The target, a polyketide cyclase from Intrasporangiaceae: MVNIVREFDVPCPQDDAVAYLADFANAVEWDPGTVSCVRNGDPSAPALPGATWTNTSKVLGRETQLQYELVTLQPDHVVLHGVNDTADSTDDITVTSLDGGRSRIRYEATITFKGVARFADPLMQLVFKKVADDTVRDMTAALTRVGR

The starting design, a 73-residue minibinder: SLSPEALEKLNKLKEKFKDNPRAQELLDELKEEGLGEEIKFPYDFFKDMDTEAAIFGFIIVAKNILEHRRAQQ

This is the structural model for those sequences.
């Protein structure tokens, strides 16, 4: 199992941050590995629990595709669950309101590889630790734009 | 015993890493222990990587496979 946690502050109100993150198509702006993230069904429909996206990501030079679902949408909490034949992925994002129209993000990524792919866990932990630092930078930049 | 697919992938990694004695030693250990099924998934990452980066990643994964086998004994 790969587990990564990052906590950081952004100059974006809680409700704006939650709405932005709940629309997983926006992951192209804040998730450095995402090549595309396309809403399944009607893209004009609001992003509510049960909404899904086809996500194409690149890891170690290899493209992989997962089906993602928005499983939790609360005023302070967004959870997305992705799945394919090789892995389950959970993006668990808590958004705590701070003074001055700012928020604290707790981003927890959990990736569970299936079968013998689990033997890659220690390598993937190192890879995703580096990706997480880039995610903090890119999510901060994206939410700064949203919070303006 | 190793499947023909697993043996082929181990042999391809032996060629790719031919100039690295540590990688050769670990590949020989995997083969001796019959641990070719465990290398099939990581092989897909390593085959297209630059050789030096692939060696670093391979050593990490191979040690994990061997440690897991030995912990079950």
């Amino acid at each position: 199992m790969v587990n990564i946690v990052r906590e950081f502050d952004v100059p974006c109100p809680q409700d704006d941050a939650v709405a932005y993150l709940a629309d997983f198509a926006n992951a192209v702006e804040w998730d450095p590995g995402t090549v595309s993230c396309v809403r399944n069904g009607d893209p004009s429909a609001p992003a509510l629990p049960g909404a899904t996206w086809t996500n194409t990501s690149k890891v170690l030079g290899r493209e992989t595709q997962l089906q993602y679902e928005l499983v939790t949408l609360q005023p302070d909490h967004v959870v997305l669950h992705g799945v394919n034949d090789t892995a389950d992925s959970t993006d668990d994002i808590t958004v705590t309101s701070l003074d001055g129209g700012r928020s604290r993000i707790r981003y927890e990524a959990t990736i569970t590889f299936k079968g013998v792919a689990r033997f890659a866990d220690p390598l993937m932990q190192l890879v995703f630790k580096k990706v997480a630092d880039d995610t903090v930078r890119d999510m901060t930049a994206a939410l700064t734009r949203v919070g303006r | 015993s190793l499947s023909p697919e697993a043996l082929e992938k181990l042999n391809k990694l032996k060629e790719k890493f031919k100039d690295n004695p540590r990688a050769q030693e670990l590949l020989d250990e995997l083969k001796e222990e019959g641990l070719g099924e465990e290398i099939k998934f990581p092989y897909d990452f390593f085959k297209d990587m630059d050789t030096e980066a692939a060696i670093f990643g391979f050593i990490i994964v191979a040690k994990n496979i061997l440690e897991h086998r030995r912990a079950q004994q």

The site is a largely hydrophobic helical stretch of the target, including A117, F119, A120, P122 and L123, together with L60 in a loop and R62 on a strand. The binder meets it with helices 3 and 4. Every structure and binding effect described here is computed, not measured. Each variant is built on, and compared with, the best design so far, called the parent sequence. Mutations are always in the binder, and target residues are identified as such.

Assume D44V/G57E is introduced. Is binding to the target predicted to drop?

Result: Yes, it is predicted to drop. In the parent sequence, D44 on helix 3 forms a salt bridge with target R62, and G57 on helix 4 grazes target L123. The variant cannot be placed reliably. Valine cannot make that bridge, and glutamate may crowd the leucine, but the two effects are not separated.

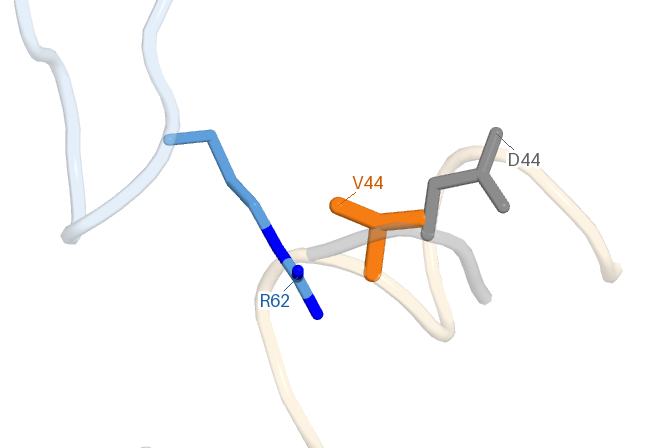
D44V beside target R62, with the old side chain gray, the new one orange and target residues blue. Throughout, dashed lines are the polar contacts of just the one model drawn; the text counts only contacts that most of the models share.

Is predicted binding to the target enhanced by K14M/F45M?

Result: Yes, predicted binding is enhanced, and this variant becomes the parent sequence. Position 14, on helix 1, has no lasting target contact either way. On helix 3, F45 rests against target L60, whereas M45 meets target A120. Binder F41 also gains a contact with target F119, and binder V61 with target A120. Flexible methionine may let the surfaces settle together, though K14M could contribute.

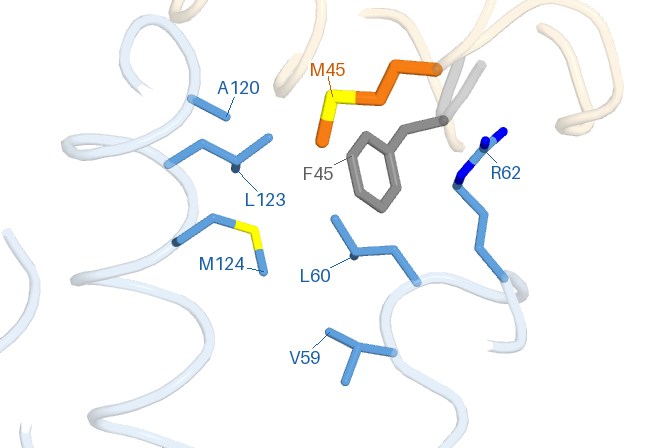
F45M among target L60, R62, A120, L123 and M124.

Would M45G/I60V be expected to bind any differently from the parent sequence?

Result: Yes, far more weakly in the prediction. Binder M45 covers target A120, and I60 on helix 4 lies against target P122 and L123. With both shortened, no dependable binding arrangement emerges. Lost hydrophobic packing is a plausible cause, and glycine may also loosen helix 3.

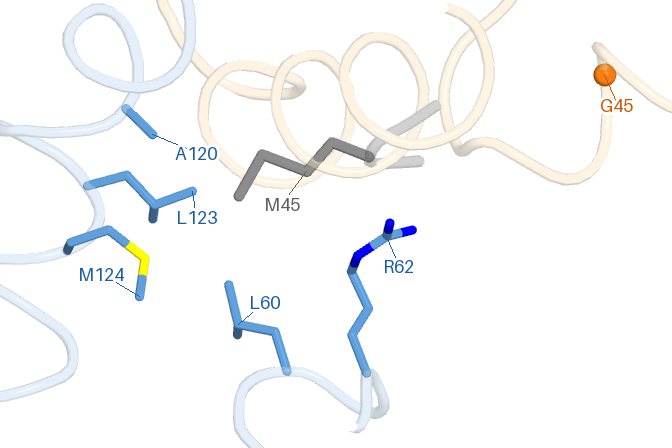
M45G, overlaid on the parent's pose, near target L60, A120 and L123.

What would you expect if K63E/E67R were applied to the binder?

Result: Expect stronger binding, probably, and both mutations join the parent sequence. Neither helix 4 position holds a steady target contact before or after, so contacts do not explain the gain. The charges trade places about one turn apart, which might suit the helix better.

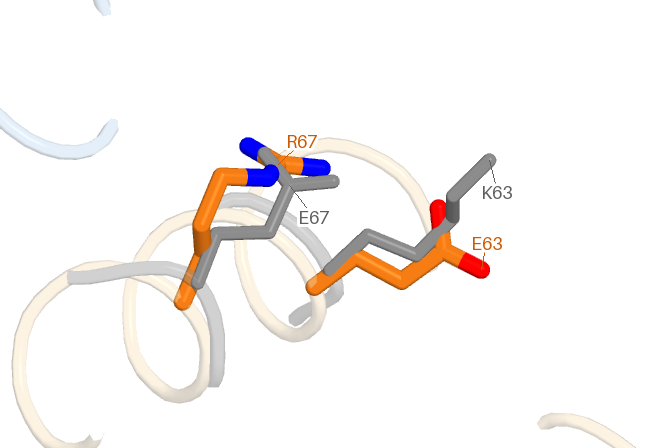
K63E/E67R, with no target residue near enough to draw.

Is V61Y/N64M likely to be harmful to binding?

Result: Yes, it is predicted to be very harmful. On helix 4, V61 nestles among target F119, A120 and L123, while N64 hydrogen-bonds to the backbone of target F119 and touches target P122. The variant has no trustworthy placement. Tyrosine may be too large, and methionine lacks the amide that makes the hydrogen bond.

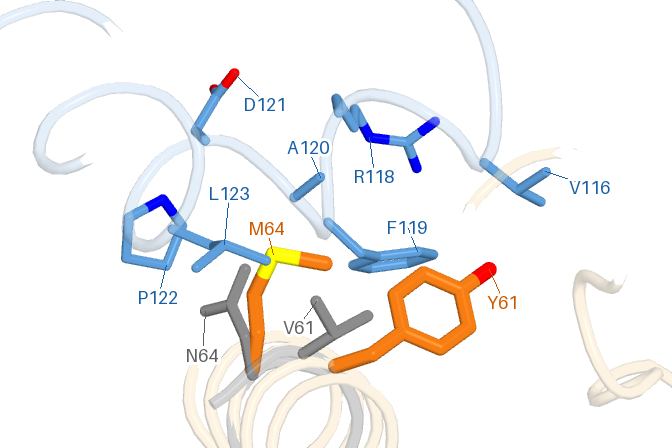
V61Y/N64M, overlaid on the parent's pose, near target F119, A120, P122 and L123.

Is E38K/N64T harmful or helpful to the modelled complex?

Result: Very harmful, by the prediction. E38 on helix 3 and N64 both engage target F119 in the parent sequence, but where the variant sits is uncertain. Threonine may fall short of the backbone that asparagine reaches, and the charge reversal may add to the cost.

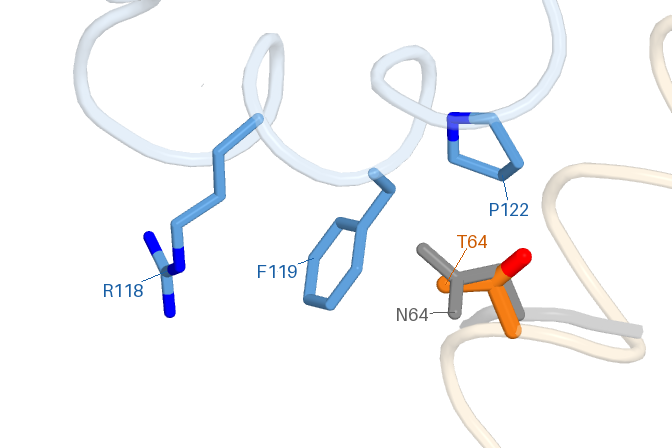
N64T, overlaid on the parent's pose, near target R118, F119 and P122.

Assume D44E/G57S is introduced. Is binding predicted to drop?

Result: Yes, a drop is predicted. In the current parent sequence D44 makes a backbone hydrogen bond to target R62, and E44 keeps it. S57 presses on target L123, which glycine only skims. Added contact need not help: position 57 may have little room, although the longer acid could also be responsible.

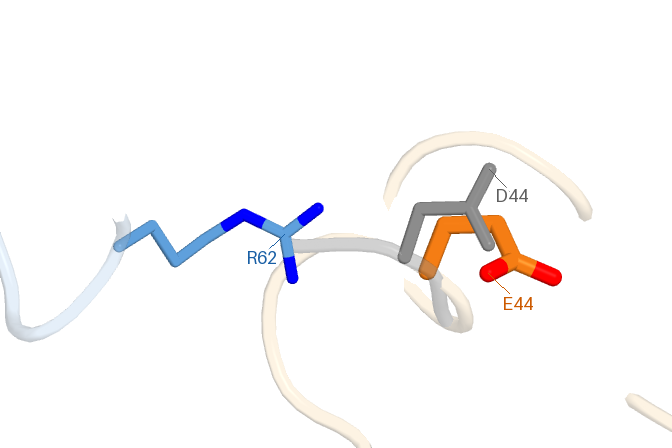
D44E beside target R62.

Is predicted binding enhanced by F46L/G57I?

Result: No, predicted binding is greatly diminished. F46 on helix 3 leans on target L123, with binder G57 close by, and the variant finds no convincing fit. Removing the ring while adding a branched side chain plausibly spoils the packing around that leucine.

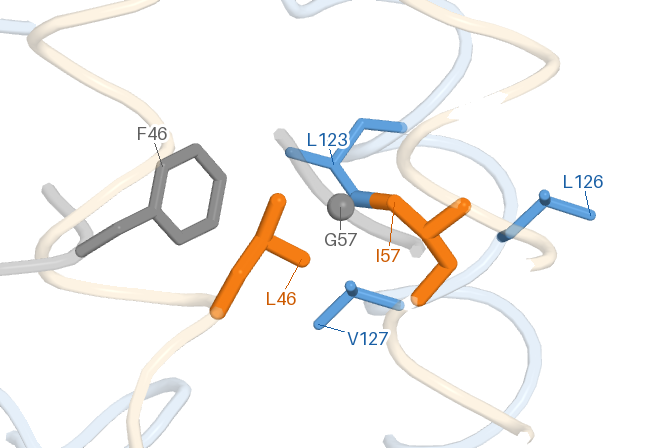
F46L/G57I with target L123, L126 and V127.

Would K47Y be expected to change how the binder holds the target?

Result: Yes, the computed hold is far weaker. K47 on helix 3 sits near target R62, another positive charge, so removing it might look favorable. Yet the tyrosine variant cannot be positioned with confidence, and the contacts do not explain why.

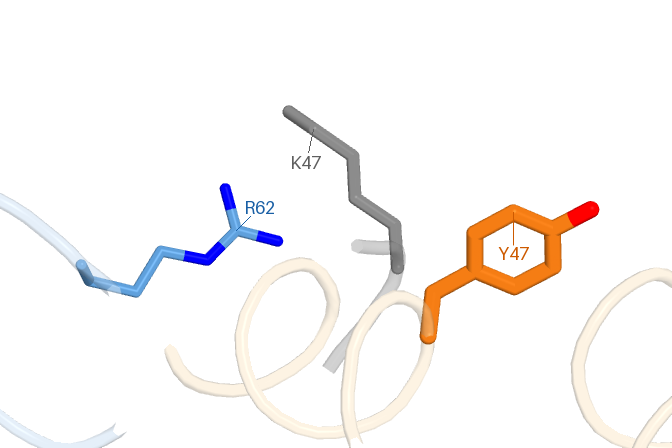
K47Y beside target R62.

What would you expect from E37V/I60M?

Result: Expect weaker binding, most likely. E37 on helix 3 brushes target V116, while V37 has no steady contact. M60 keeps isoleucine's contacts with target P122 and L123 and adds target L126. The stiffer isoleucine may fit better, or valine may suit helix 3 poorly.

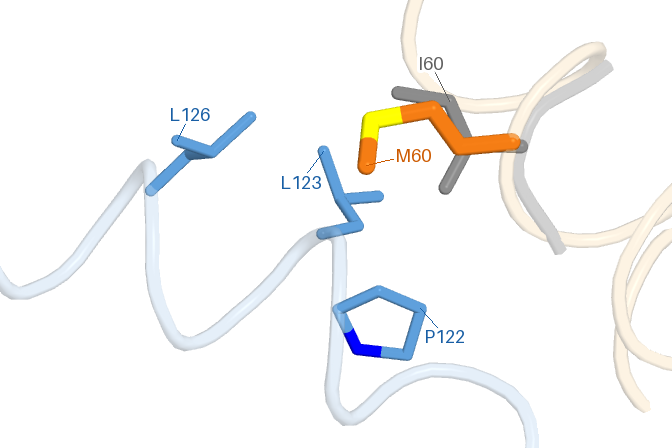
I60M with target P122, L123 and L126.

Is M45Y/H68M likely to harm binding?

Result: Yes, severe harm is predicted. M45 contacts target A120, and H68 on helix 4 lies against target F119; the variant yields no reliable complex. Tyrosine returns a rigid ring to position 45, while methionine removes the ring at 68, and either could disturb the fit.

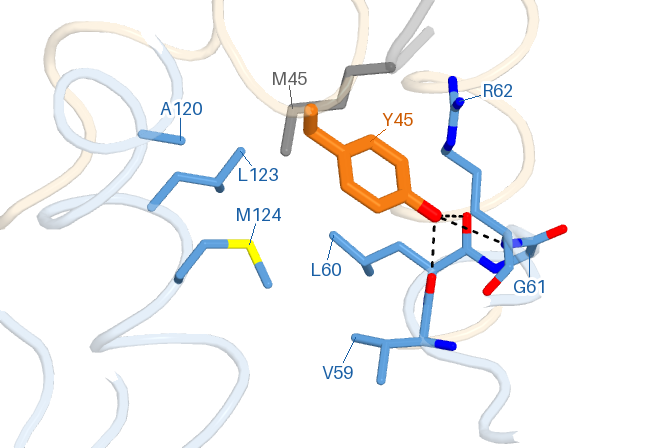
M45Y among target L60, R62, A120, L123 and M124.

Is E37I/I60W harmful or helpful to the modelled complex?

Result: Harmful, with a large predicted loss. The parent sequence has E37 at the fringe, by target V116, and I60 on target P122 and L123. The variant's placement is unresolved. Tryptophan may overfill a space suited to isoleucine, though its effect is not isolated.

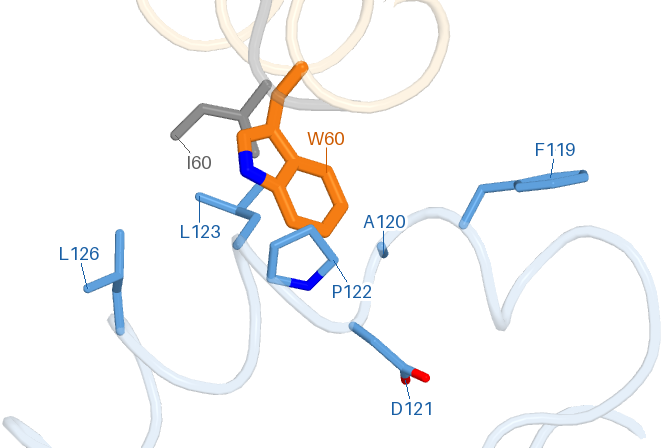
I60W, overlaid on the parent's pose, near target P122, L123 and L126.

Assume E38F is introduced alone. Is binding predicted to drop?

Result: Yes, it is predicted to fall. E38 rests on target F119, whereas F38 contacts target V116 instead. The exchange suggests that covering target F119 matters more here than adding hydrophobic bulk.

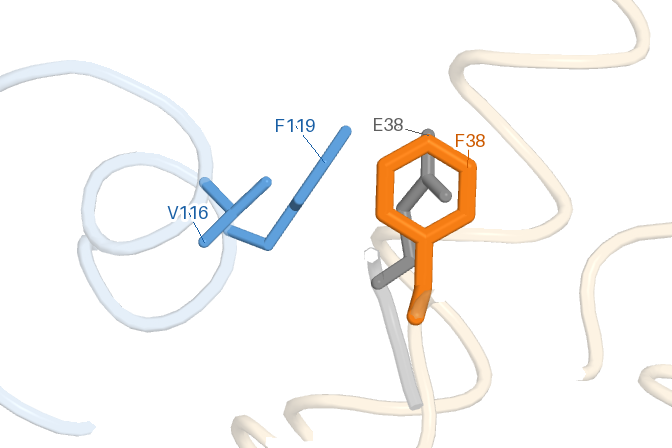
E38F with target V116 and F119.

Is predicted binding enhanced by E8A?

Result: No, predicted binding is essentially unaltered, and the parent sequence stays. Neither glutamate nor alanine at this helix 1 position steadily touches the target, which fits a neutral outcome.

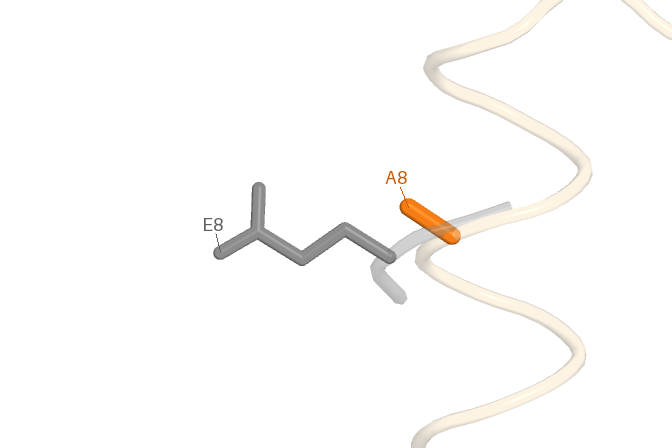
E8A, with no target residue near enough to draw.

Would D44W/H68F be expected to bind any differently from the parent sequence?

Result: Yes, it is predicted to bind much more weakly. D44 hydrogen-bonds to target R62 and H68 contacts target F119, but the variant has no well-defined bound position. Tryptophan puts bulk in place of an acid beside arginine, and phenylalanine lacks histidine's polarity; either may be costly.

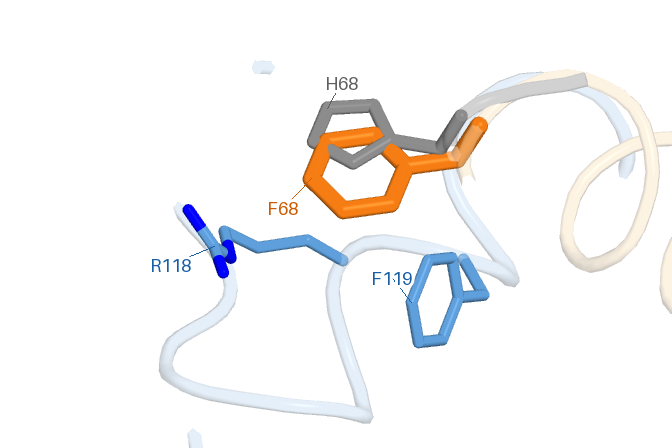
H68F with target R118 and F119.

What would you expect if N64R were applied?

Result: Expect weaker binding. R64 keeps the hydrogen bond to the backbone of target F119 and the contact with target P122, and adds packing against target F119. Binder H68 gains a hydrogen bond to target R118. However, binder I60 and V61 both lose target L123, suggesting that this hydrophobic packing outweighs the additions.

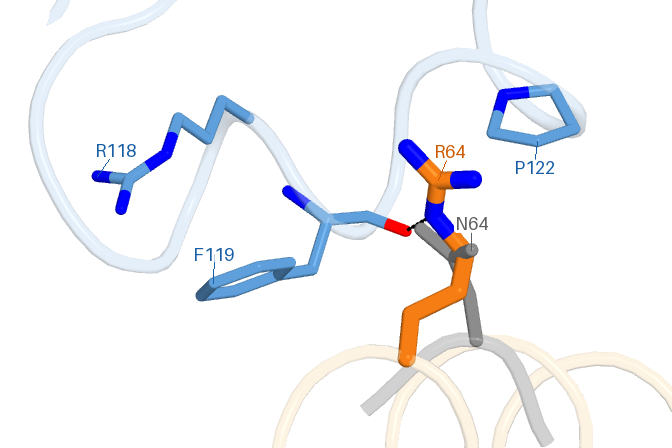
N64R with target R118, F119 and P122.

Is G57W/V61L likely to be harmful to binding?

Result: Yes, the predicted harm is large. G57 and V61 both border target L123, and V61 also meets target F119 and A120. Enlarging both leaves no credible docked arrangement, perhaps because helix 4 can no longer approach closely.

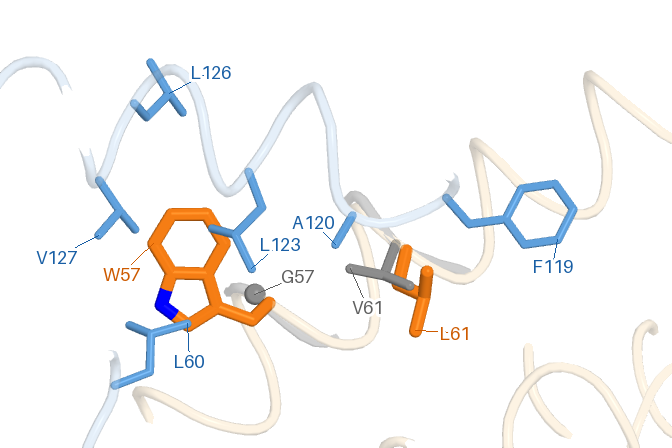
G57W/V61L, overlaid on the parent's pose, near target F119, A120, L123 and L126.

Is F41Y harmful or helpful to the modelled complex?

Result: Strongly harmful in the prediction. On helix 3, Y41 touches target V116, A117 and A120 just as F41 does, but binder M45 loses target A120. The only addition is a hydroxyl, which may be hard to accommodate in this nonpolar patch and may displace neighboring packing.

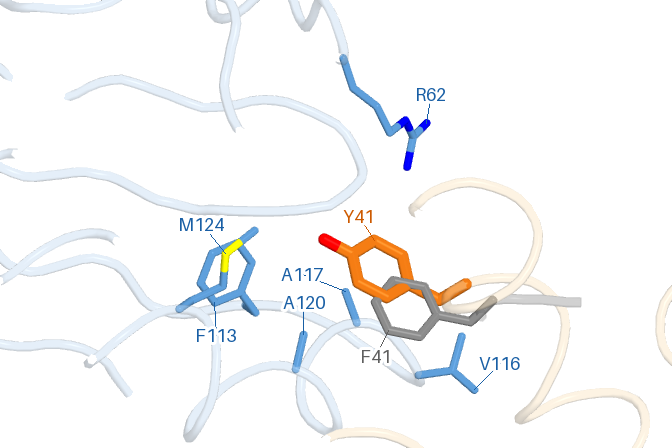
F41Y among target F113, V116, A117 and A120.

Assume P42A is introduced. Is binding predicted to drop?

Result: No, it is predicted to rise greatly, and the mutation is kept. Neither residue makes a lasting target contact, so the benefit is presumably indirect. Proline lacks the backbone NH used in helical hydrogen bonds; alanine may give helix 3 a more regular shape for presenting binder F41 and M45.

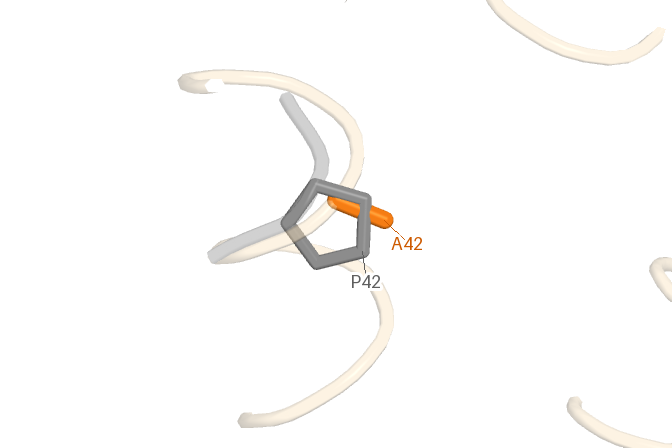
P42A, with no target residue near enough to draw.

The best design overall carries K14M/P42A/F45M/K63E/E67R: SLSPEALEKLNKLMEKFKDNPRAQELLDELKEEGLGEEIKFAYDMFKDMDTEAAIFGFIIVAENILRHRRAQQ

It is predicted to bind far better than the starting design, and its interface is modelled with confidence.

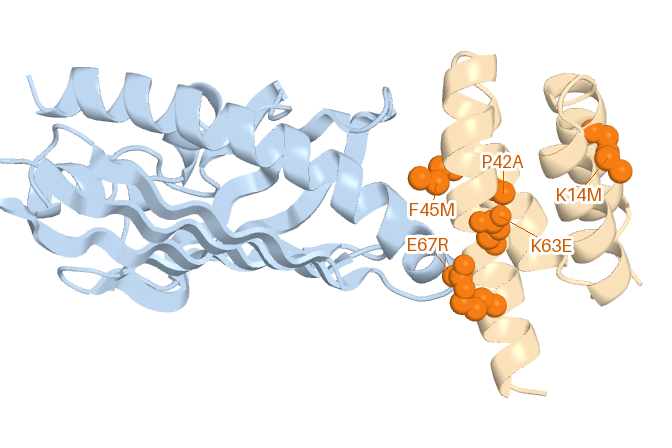
The final complex, with the target pale blue, the binder pale orange and side chains that differ from the start as orange spheres.

For this target, the predictions favor closely fitted nonpolar packing along its helical residues from V116 to L126. Binder helix 3 supplies phenylalanine at 41 against target V116, A117 and A120, flexible methionine at 45 against target A120, and phenylalanine at 46 against target L123. Helix 4 supplies branched I60 and V61 around target L123, with tiny G57 nearby, and the short amide of N64 for the backbone of target F119. Binder E38, I65 and H68 also surround that phenylalanine. Elsewhere, binder M49 meets target L60, binder F56 meets target L126, and the charged pair D44 and K47 is best retained near target R62.

The predictions also reward mutations outside the contact surface: alanine rather than proline at 42, and E63 together with R67. They disfavor tyrosine at 41 or 47, phenylalanine at 38 and arginine at 64. Paired mutations suggest, less directly, avoiding extra bulk at 57 and 61 or resizing 45 and 60. Above all, they favor preserving the packing on target F119, A120 and L123 over collecting additional contacts.